# Reading a nanobody interface on a DUF192 protein

The target is a DUF192 domain-containing protein from the Microgenomates group, or possibly one domain of it: MGRETSVVRVGQKVIEVEVARTQQEHERGLSKRMKLPPENGMFFVFTDRGQYSFWMKDMMFPLDFIWIDGDKVVEITQDVPFPETGKNITTVTPAMPIDKVIEVNGGFINSANIHIGDKFEVLN

The starting binder is a nanobody with this sequence: EVQLVESGGGLVQAGGSLRLSCAASGSIGSIYEMGWYRQAPGKQRVVVASIFSDGETYYSNSVKGRFTISRDNAKNTVYLQMNSLKPEDTAVYYCWLMRHGAPDYWGQGTQVTVSS

Modelled complex:
């Protein structure tokens, strides 16, 4: 079965996203994926505003994180490494409360010129 | 919700051993990390050891070779076997649990005191 998808805009950048809403979808995230196409991401949606931890366990490529509260980017985390043989599993937790996060390929935030304060919206 | 209950702390002489337990209950999920942080008086809480639900482990450099983390899947319980204890290991030990895309959960803490 196909996963829920959406289209979002962050600042001036349009991103095609798979949507993760349930605990099971959150737990799996992008783990064990061989790659993520350019301009694609995973959009995590939370019922409550809070600080949610994310890890790179079983990831196969680096990620950028775009942390969103309401309709604005409140924090960014860039170039988070994926584990290699011999394992170092990185965990990221936002310093700011958030209700959404977008995971994209490492380097995406720089190439898309995304900054804290940028507007976020769902385009459908 | 997840609840964590630690036990097994106490007073022990340097060179001795203790075993901490942490039982998890509630909506734990199937993919998670559990483990131990510790906080000595006046210091920040720091990681000690952890174990993922698939069995993968982590140890801080200060405890490698002396501490062993393990789990009992049937009881959703993790254990920290602490051998060759030093006065520097004196701290409140906190169980914690993390899931990807979830809040972190913390126990109330259990005191470990290592006398010289």
């Amino acid at each position: 079965m196909g996963r829920e998808t959406s289209v979002v805009r962050v600042g001036q950048k349009v991103i095609e996203v798979e949507v993760a809403r349930t605990q099971q979808e959150h737990e799996r995230g992008l783990s064990k994926r061989m790659k993520l196409p350019p301009e694609n991401g995973m959009f995590f949606v939370f019922t409550d505003r809070g600080q949610y931890s994310f890890w790179m366990k079983d990831m196969m490529f680096p990620l950028d994180f775009i942390w969103i509260d309401g309709d604005k980017v409140v924090e960014i985390t860039q170039d988070v490494p994926f584990p290699e043989t011999g394992k170092n599993i990185t965990t990221v937790t936002p310093a700011m409360p958030i209700d959404k996060v977008i995971e994209v390929n490492g380097g995406f935030i720089n190439s898309a010129n995304i900054h804290i304060g940028d507007k976020f919206e769902v385009l459908n | 919700e997840v609840q964590l209950v630690e036990s097994g702390g106490g007073l022990v002489q340097a060179g001795g051993s203790l075993r901490l337990s942490c039982a998890a209950s509630g909506s734990i999920g199937s993919i998670y990390e559990m483990g131990w942080y510790r906080q000595a008086p006046g210091k920040q809480r720091v990681v000690v050891a952890s174990i993922f639900s698939d069995g993968e482990t982590y140890y801080s450099n200060s405890v490698k070779g002396r501490f062993t983390i393990s789990r009992d899947n049937a009881k959703n319980t993790v254990y920290l076997q602490m051998n060759s204890l030093k006065p520097e290991d004196t701290a409140v030990y906190y169980c914690w649990l993390m899931r990807h895309g979830a809040p972190d959960y913390w126990g109330q803490g259990t005191q470990v005191t290592v006398s010289s």

The site on the target spans helical residues His26 and Glu27, strand residues Phe44 and Phe46, and loops that include Gln51 to Lys57 and Asn88 to Thr91. The binder's variable loops are CDR1, CDR2 and CDR3, and numbering runs sequentially along each chain, without an antibody scheme. Every structure and effect described here is a model's prediction, untested by experiment.

Each candidate makes replacements in the incumbent, the best binder so far, and is compared with it.

## Around the target's Trp55 and Ser53

Q: What happens with Phe52 to Tyr in CDR2 and Arg99 to His in CDR3?

A: The pair is expected to hurt badly. The binder's Phe52 lies against the target's Trp55, Lys57 and Ile89, while its Arg99 hydrogen-bonds to the target's Gln23. Tyrosine's hydroxyl may suit that greasy surface poorly, but the candidate has no reliable placement and either replacement could be responsible.

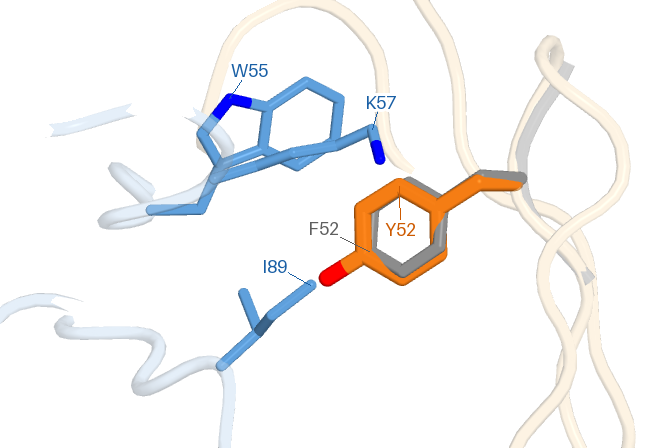
Phe52 to Tyr, overlaid on the incumbent's pose near the target's Trp55, Lys57 and Ile89, with the old side chain gray, the new one orange and target residues blue. Here and below, any dashes link polar atoms that lie close in one sampled model; a bond that most other predictions lack is treated as absent in the text.

Q: How do Ala102 to Gly and Asp104 to Tyr, both in CDR3, fare?

A: They are expected to hurt greatly, and leave the pose uncertain. Both original residues hydrogen-bond to the target's Ser53, Ala102 from backbone to backbone. Glycine may loosen the loop, and tyrosine lacks aspartate's compact hydrogen-bond acceptor.

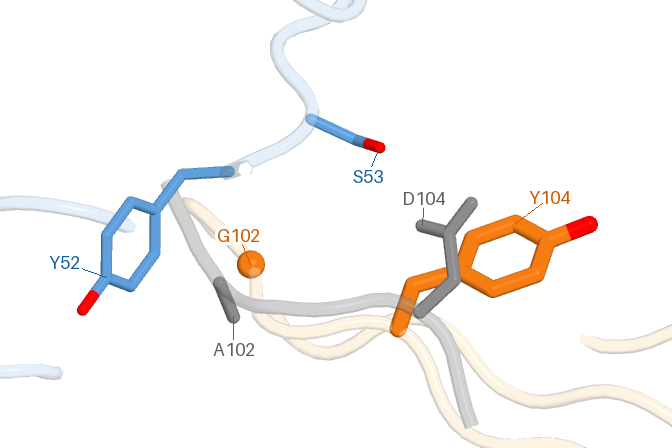
Ala102 to Gly and Asp104 to Tyr, overlaid on the incumbent's pose beside the target's Tyr52 and Ser53.

Q: What about Glu33 to Asp in CDR1 with Thr57 to Met in CDR2?

A: This combination is expected to hurt a great deal, and no dependable pose emerges. The binder's Glu33 only grazes the target's Trp55, as its Thr57 does the target's Lys87. Such faint contacts do not explain the loss.

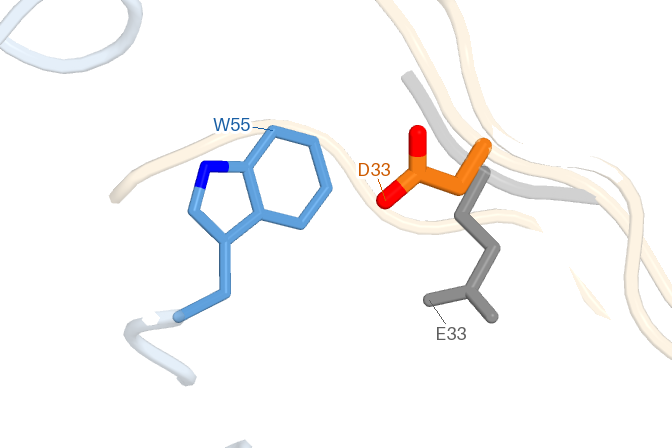
Glu33 to Asp, overlaid on the incumbent's pose near the target's Trp55.

Q: What follows from Phe52 to Gln and Met98 to His?

A: These are expected to hurt, with the binder's placement left in doubt. Its Met98, in CDR3, rests on the target's Ser53, Phe54, Trp55 and Thr91, and its Phe52 also covers that tryptophan. Both new side chains are more polar, so poorer hydrophobic packing is a plausible cause.

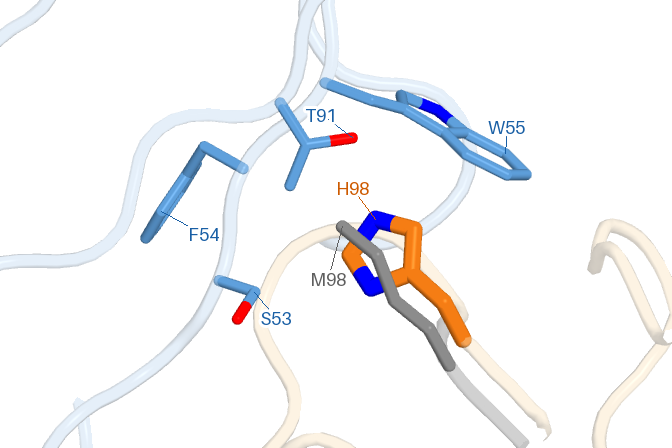
Met98 to His among the target's Ser53, Phe54, Trp55 and Thr91.

## CDR3 and the neighbouring loops

Q: What do Ser27 to His in CDR1 and Ala102 to Leu do?

A: Together they are expected to hurt. The binder's Ser27 merely brushes the target's Gln23, and its Ala102 binds through the backbone, which leucine could also do. Without a trustworthy new pose, the cause stays open.

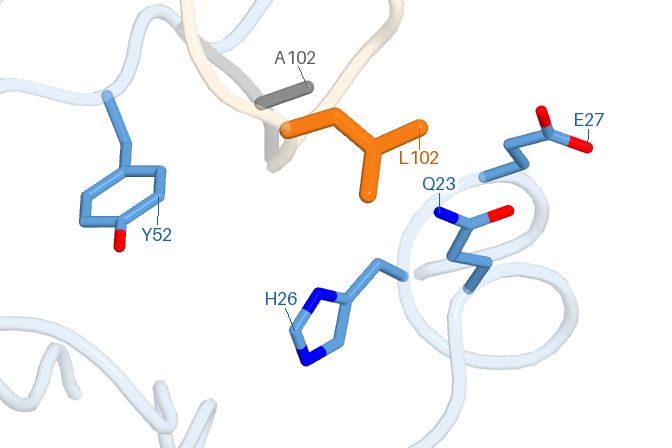
Ala102 to Leu near the target's Gln23, His26, Glu27 and Tyr52.

Q: And if CDR3 takes His100 to Ser with Ala102 to Met?

A: The change is expected to hurt severely. The binder's His100 hydrogen-bonds to the backbone of the target's His26 and Trp55, and sits against the target's Glu27, Phe44, Phe54 and Trp55. Serine is probably too short to do both jobs, though the pose is unresolved and methionine may contribute.

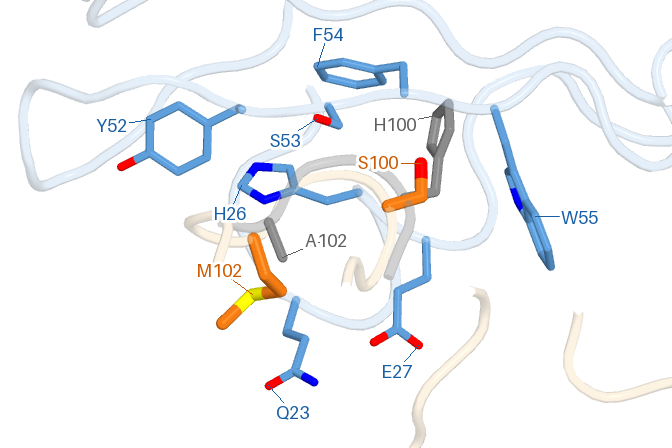
His100 to Ser and Ala102 to Met, with the target's His26, Glu27, Phe54 and Trp55 among the residues drawn.

Q: How does Ile28 to Leu in CDR1 work with Asp54 to Tyr in CDR2?

A: It is expected to hurt considerably, and the binder finds no convincing pose. Its Ile28 only skims the target's Gln23 and Glu27. Its Asp54, although close to the like-charged target Asp58, forms a salt bridge with the target's Lys57. Neutral tyrosine cannot keep that bridge, making it the likelier cause.

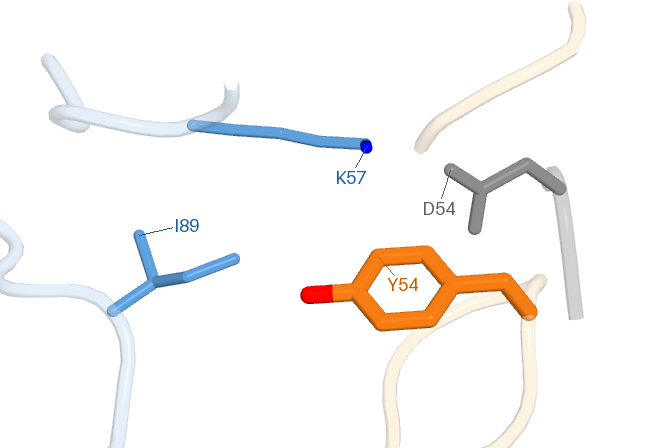
Asp54 to Tyr beside the target's Lys57 and Ile89.

Q: What comes of Tyr32 to Trp in CDR1 and Arg99 to Gly?

A: They are expected to hurt by a wide margin, with no settled pose. The binder's Tyr32 has only a glancing contact with the target's Trp55. Glycine gives up the hydrogen bond to the target's Gln23 and may make CDR3 floppier, but the two replacements cannot be separated.

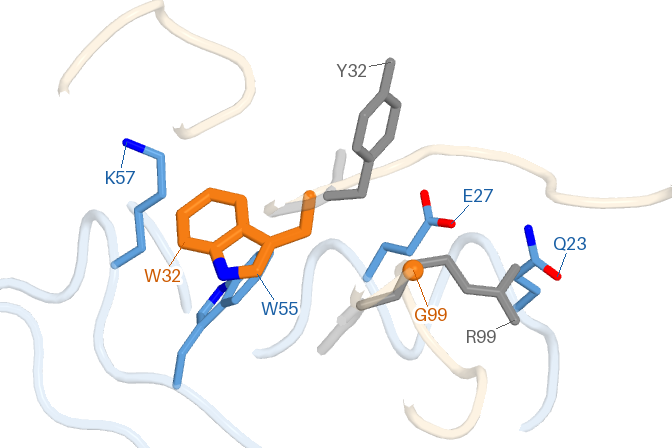
Tyr32 to Trp and Arg99 to Gly, overlaid on the incumbent's pose near the target's Gln23, Glu27, Trp55 and Lys57.

Q: Suppose the replacements are Tyr32 to Ser and Pro103 to Ile?

A: These are expected to hurt heavily, and the placement is again unreliable. Serine removes the ring that grazes the target's Trp55. The binder's Pro103, in CDR3, leans on the target's Tyr52. Proline both stacks well on aromatic rings and stiffens a loop, roles isoleucine may not reproduce.

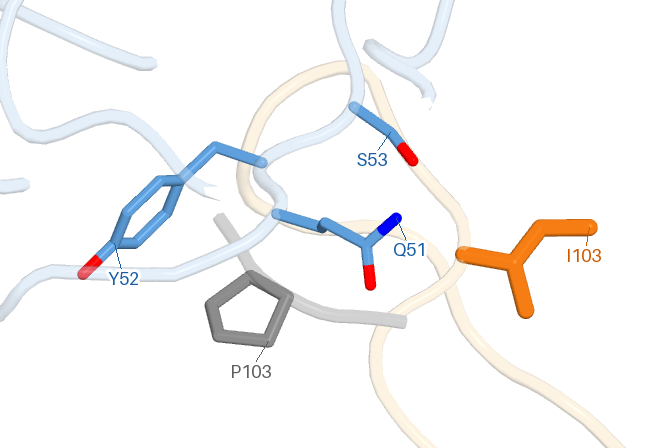
Pro103 to Ile, overlaid on the incumbent's pose by the target's Gln51, Tyr52 and Ser53.

Q: What is the effect of Met98 to Leu with Ala102 to Phe?

A: The pair is expected to make little difference, so the incumbent stays. Leucine keeps methionine's contacts with the target's Ser53, Trp55 and Thr91, but misses its Phe54. Phenylalanine preserves the backbone bond to the target's Ser53 and rests on the target's Gln23, which loses its hydrogen bond to the binder's Arg99. Gains and losses may cancel, and position 102 evidently can hold a large side chain.

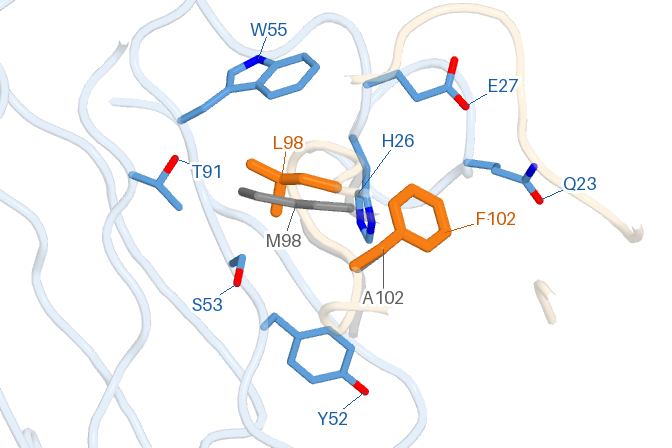
Met98 to Leu and Ala102 to Phe, with the target's Gln23, Ser53, Trp55 and Thr91 among the residues drawn.

Q: Where do Tyr32 to Arg and His100 to Tyr lead?

A: They are expected to hurt sharply, leaving no credible pose. Arginine puts a charge at a position that lightly touches the target's Trp55. Tyrosine is aromatic like histidine, but is larger and lacks ring nitrogens, so it may not recreate the bonds to the backbone of the target's His26 and Trp55.

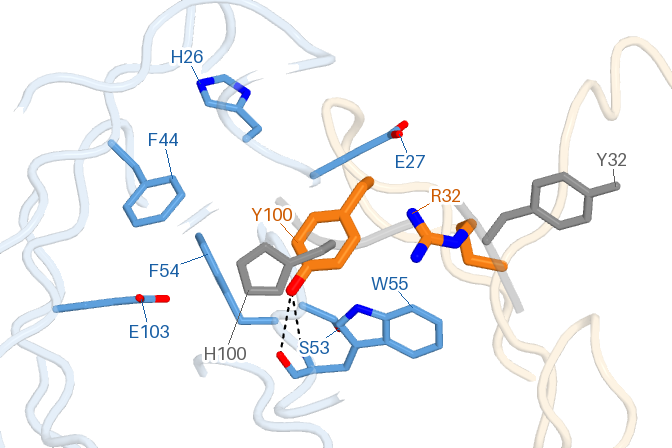
His100 to Tyr and Tyr32 to Arg, with the target's His26, Phe44, Phe54 and Trp55 among the residues drawn.

Q: How about Ile28 to Thr together with Ala102 to Leu?

A: This is expected to hurt, and the pose is doubtful. The binder's Ile28 is marginal at the interface, and its Ala102 uses backbone atoms. Leucine at 102 has now appeared in two weaker candidates, but bulk alone is a poor explanation, since phenylalanine fits there.

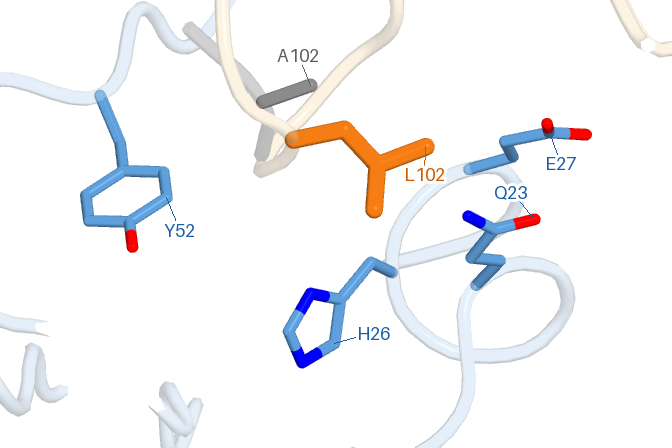
Ala102 to Leu beside the target's Gln23, His26, Glu27 and Tyr52.

## Along the target's Asn88 and Ile89

Q: What results from Ile28 to Leu with Tyr58 to Asn in CDR2?

A: The pair is expected to help, and becomes the incumbent. The binder's Tyr58 has no steady contact, whereas asparagine nestles against the target's Asn88 and hydrogen-bonds to the backbone of its Ile89. A short amide seems well suited to this exposed backbone, while the binder's Leu28 makes no lasting contact.

Elsewhere, the binder's Ile31, Glu33 and Glu56 gain packing on the target's Lys57, Trp55 and Ile89, respectively, and the binder's Asp54 is no longer close to the target's Asp58. Leu28's presence here also points to the Asp54 replacement as the earlier problem.

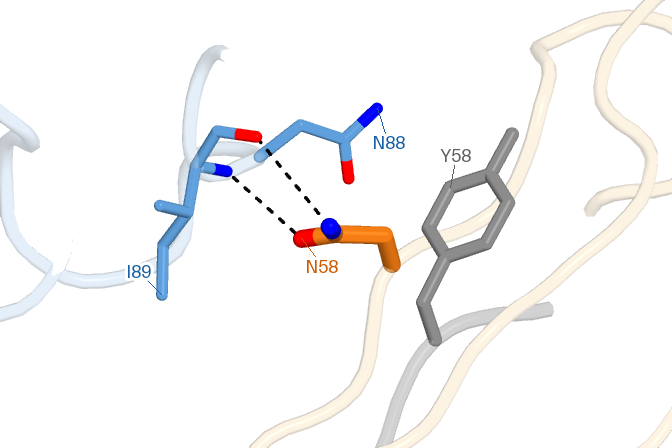
Tyr58 to Asn beside the target's Asn88 and Ile89.

Q: What if Ser30 to Ile in CDR1 accompanies Tyr59 to Trp in CDR2?

A: They are expected to hurt substantially, and yield no firm pose. The binder's Ser30 just reaches the target's Glu27, and the backbone of its Tyr59 hydrogen-bonds to the target's Asn88. Tryptophan has the same backbone, so these contacts offer no clear explanation.

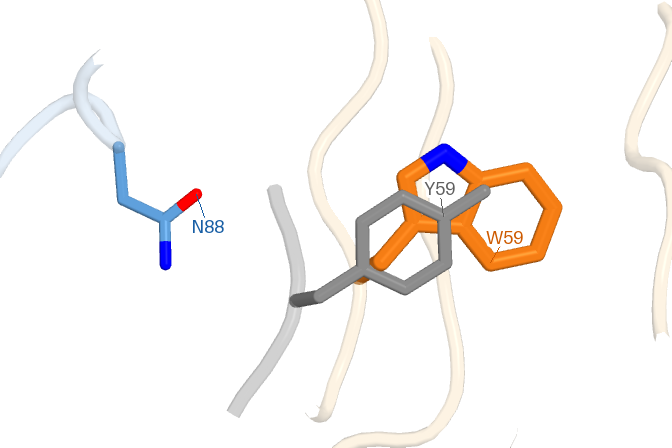
Tyr59 to Trp near the target's Asn88.

## From the target's Phe44 across to Lys57

Q: What do Arg99 to Tyr and Gly101 to Ala bring to CDR3?

A: They are expected to help, and both are carried forward. The binder's Gly101 bonds through its backbone to the target's His26 and Ser53. Alanine keeps the Ser53 bond and, in place of the other, packs against the target's His26, Phe44, Phe46 and Phe54. Its methyl group seems to fill a small aromatic hollow. Tyrosine gives up the bond to the target's Gln23 and only brushes the target's Ser53 and Trp55, so that bond appears dispensable.

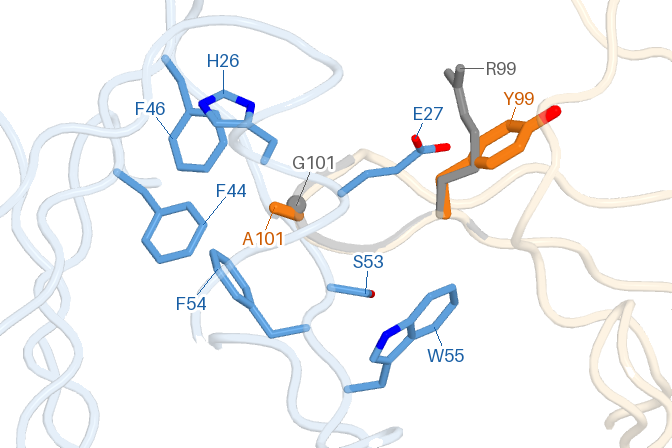
Gly101 to Ala and Arg99 to Tyr, with the target's His26, Phe44, Phe46 and Phe54 among the residues drawn.

Q: What happens with Glu33 to Leu in CDR1 and Glu56 to Ile in CDR2?

A: These are expected to help greatly, and the candidate takes over as incumbent. Leucine keeps the contact with the target's Trp55, and isoleucine the one with the target's Ile89. The binder loses Glu56's salt bridge to the target's Lys57, but also its unfavorable closeness to the target's Asp58. The binder's His100 gains a hydrogen bond to the backbone of the target's Glu27. Nonpolar side chains probably suit these surfaces better than acids, which are costly to strip of water, though neither replacement can claim the gain alone.

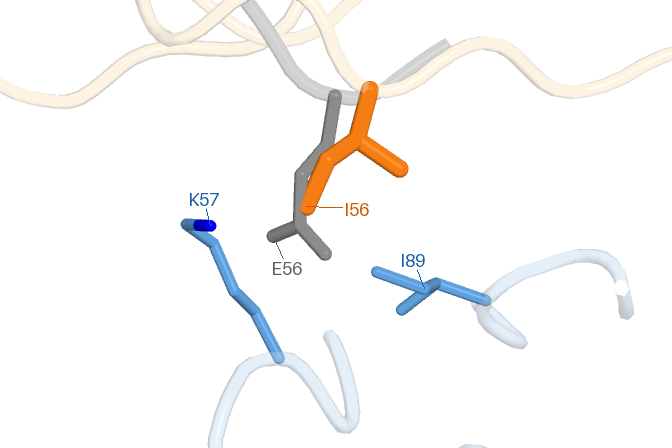
Glu56 to Ile next to the target's Lys57 and Ile89.

Q: How do Ala101 to Ile and Asp104 to Gln compare?

A: They are expected to hurt markedly, and the pose becomes unreliable. Branched isoleucine may overfill the space alanine occupies among the target's His26, Phe44, Phe46 and Phe54. Glutamine, longer than aspartate and uncharged, may also disturb the hydrogen bond to the target's Ser53.

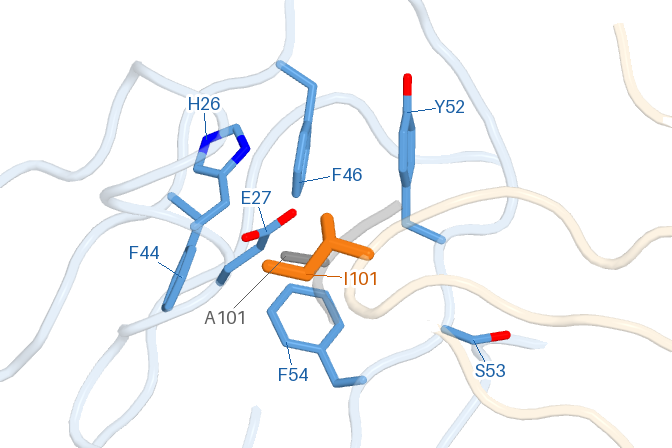
Ala101 to Ile, with the target's His26, Phe44, Phe46 and Phe54 among the residues drawn.

Q: What about Ile31 to Arg and Leu33 to Met, both in CDR1?

A: The pair is expected to neither help nor hurt appreciably, and is not kept. Arginine trades packing on the target's Trp55 and Lys57 for a salt bridge with the target's Asp58, while bringing a positive charge near that lysine. Methionine covers the tryptophan as leucine does, and the binder's His100 loses its bond to the target's Glu27. The new bridge may simply offset these costs.

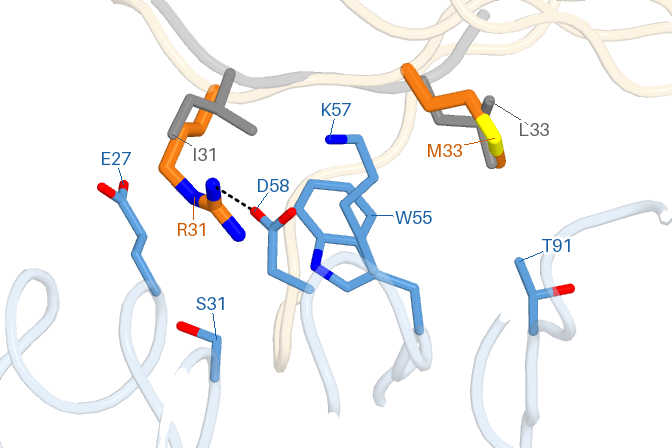
Ile31 to Arg and Leu33 to Met, with the target's Trp55, Lys57 and Asp58 among the residues drawn.

Q: What follows from Asn58 to Tyr and Ala101 to Gly?

A: Restoring these starting residues is expected to hurt. Tyrosine only grazes the target's Asn88 and loses the bond to the backbone of its Ile89. Glycine keeps the bond to the target's Ser53 but vacates the aromatic hollow. The binder's Tyr59 and His100 also lose their bonds to the target's Asn88 and Glu27, respectively. The result supports Asn58 and Ala101 as a pair, without ranking them.

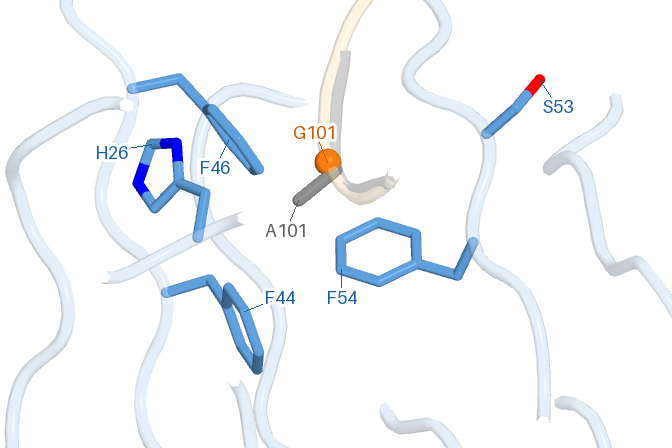
Ala101 to Gly among the target's His26, Phe44, Phe46, Ser53 and Phe54.

## What this target wants

The best design combines Ile28 to Leu, Glu33 to Leu, Glu56 to Ile, Tyr58 to Asn, Arg99 to Tyr and Gly101 to Ala. It is predicted to be far better than the start, with a confidently modelled interface.

Its sequence is: EVQLVESGGGLVQAGGSLRLSCAASGSLGSIYLMGWYRQAPGKQRVVVASIFSDGITNYSNSVKGRFTISRDNAKNTVYLQMNSLKPEDTAVYYCWLMYHAAPDYWGQGTQVTVSS

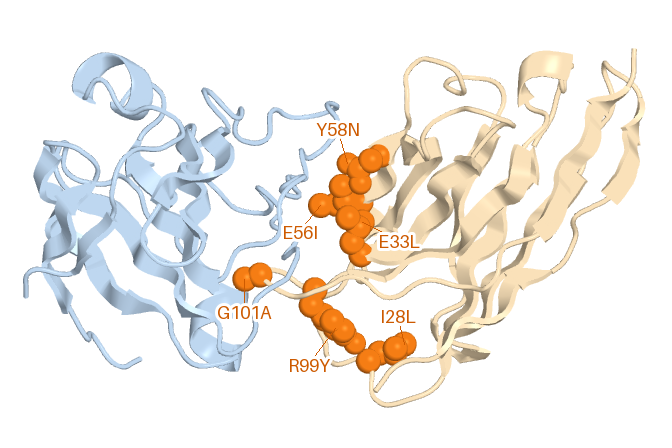
The final complex, with the target pale blue, the binder pale orange and side chains that differ from the start as orange spheres.

In the binder's CDR3, the predictions favor histidine at 100 to bond with the target's backbone, and alanine at 101 to fit against the target's Phe44, Phe46 and Phe54. They favor a backbone at 101 and 102 that pairs with the target's Ser53, aspartate at 104 for that same serine, and proline at 103 on the target's Tyr52.

Over the target's Trp55 and Ile89, they favor nonpolar side chains, supplied by the binder's Ile31, Leu33, Phe52, Ile56 and Met98. Polar groups appear most useful where they have a specific partner, as the binder's Asp54 has in the target's Lys57 and its Asn58 has in the backbone of the target's Ile89.

The predictions argue against acids at binder positions 33 and 56, added polarity at 52 and 98, replacing His100, and either emptying or crowding position 101. Because replacements always come in pairs, each single-position preference remains an inference.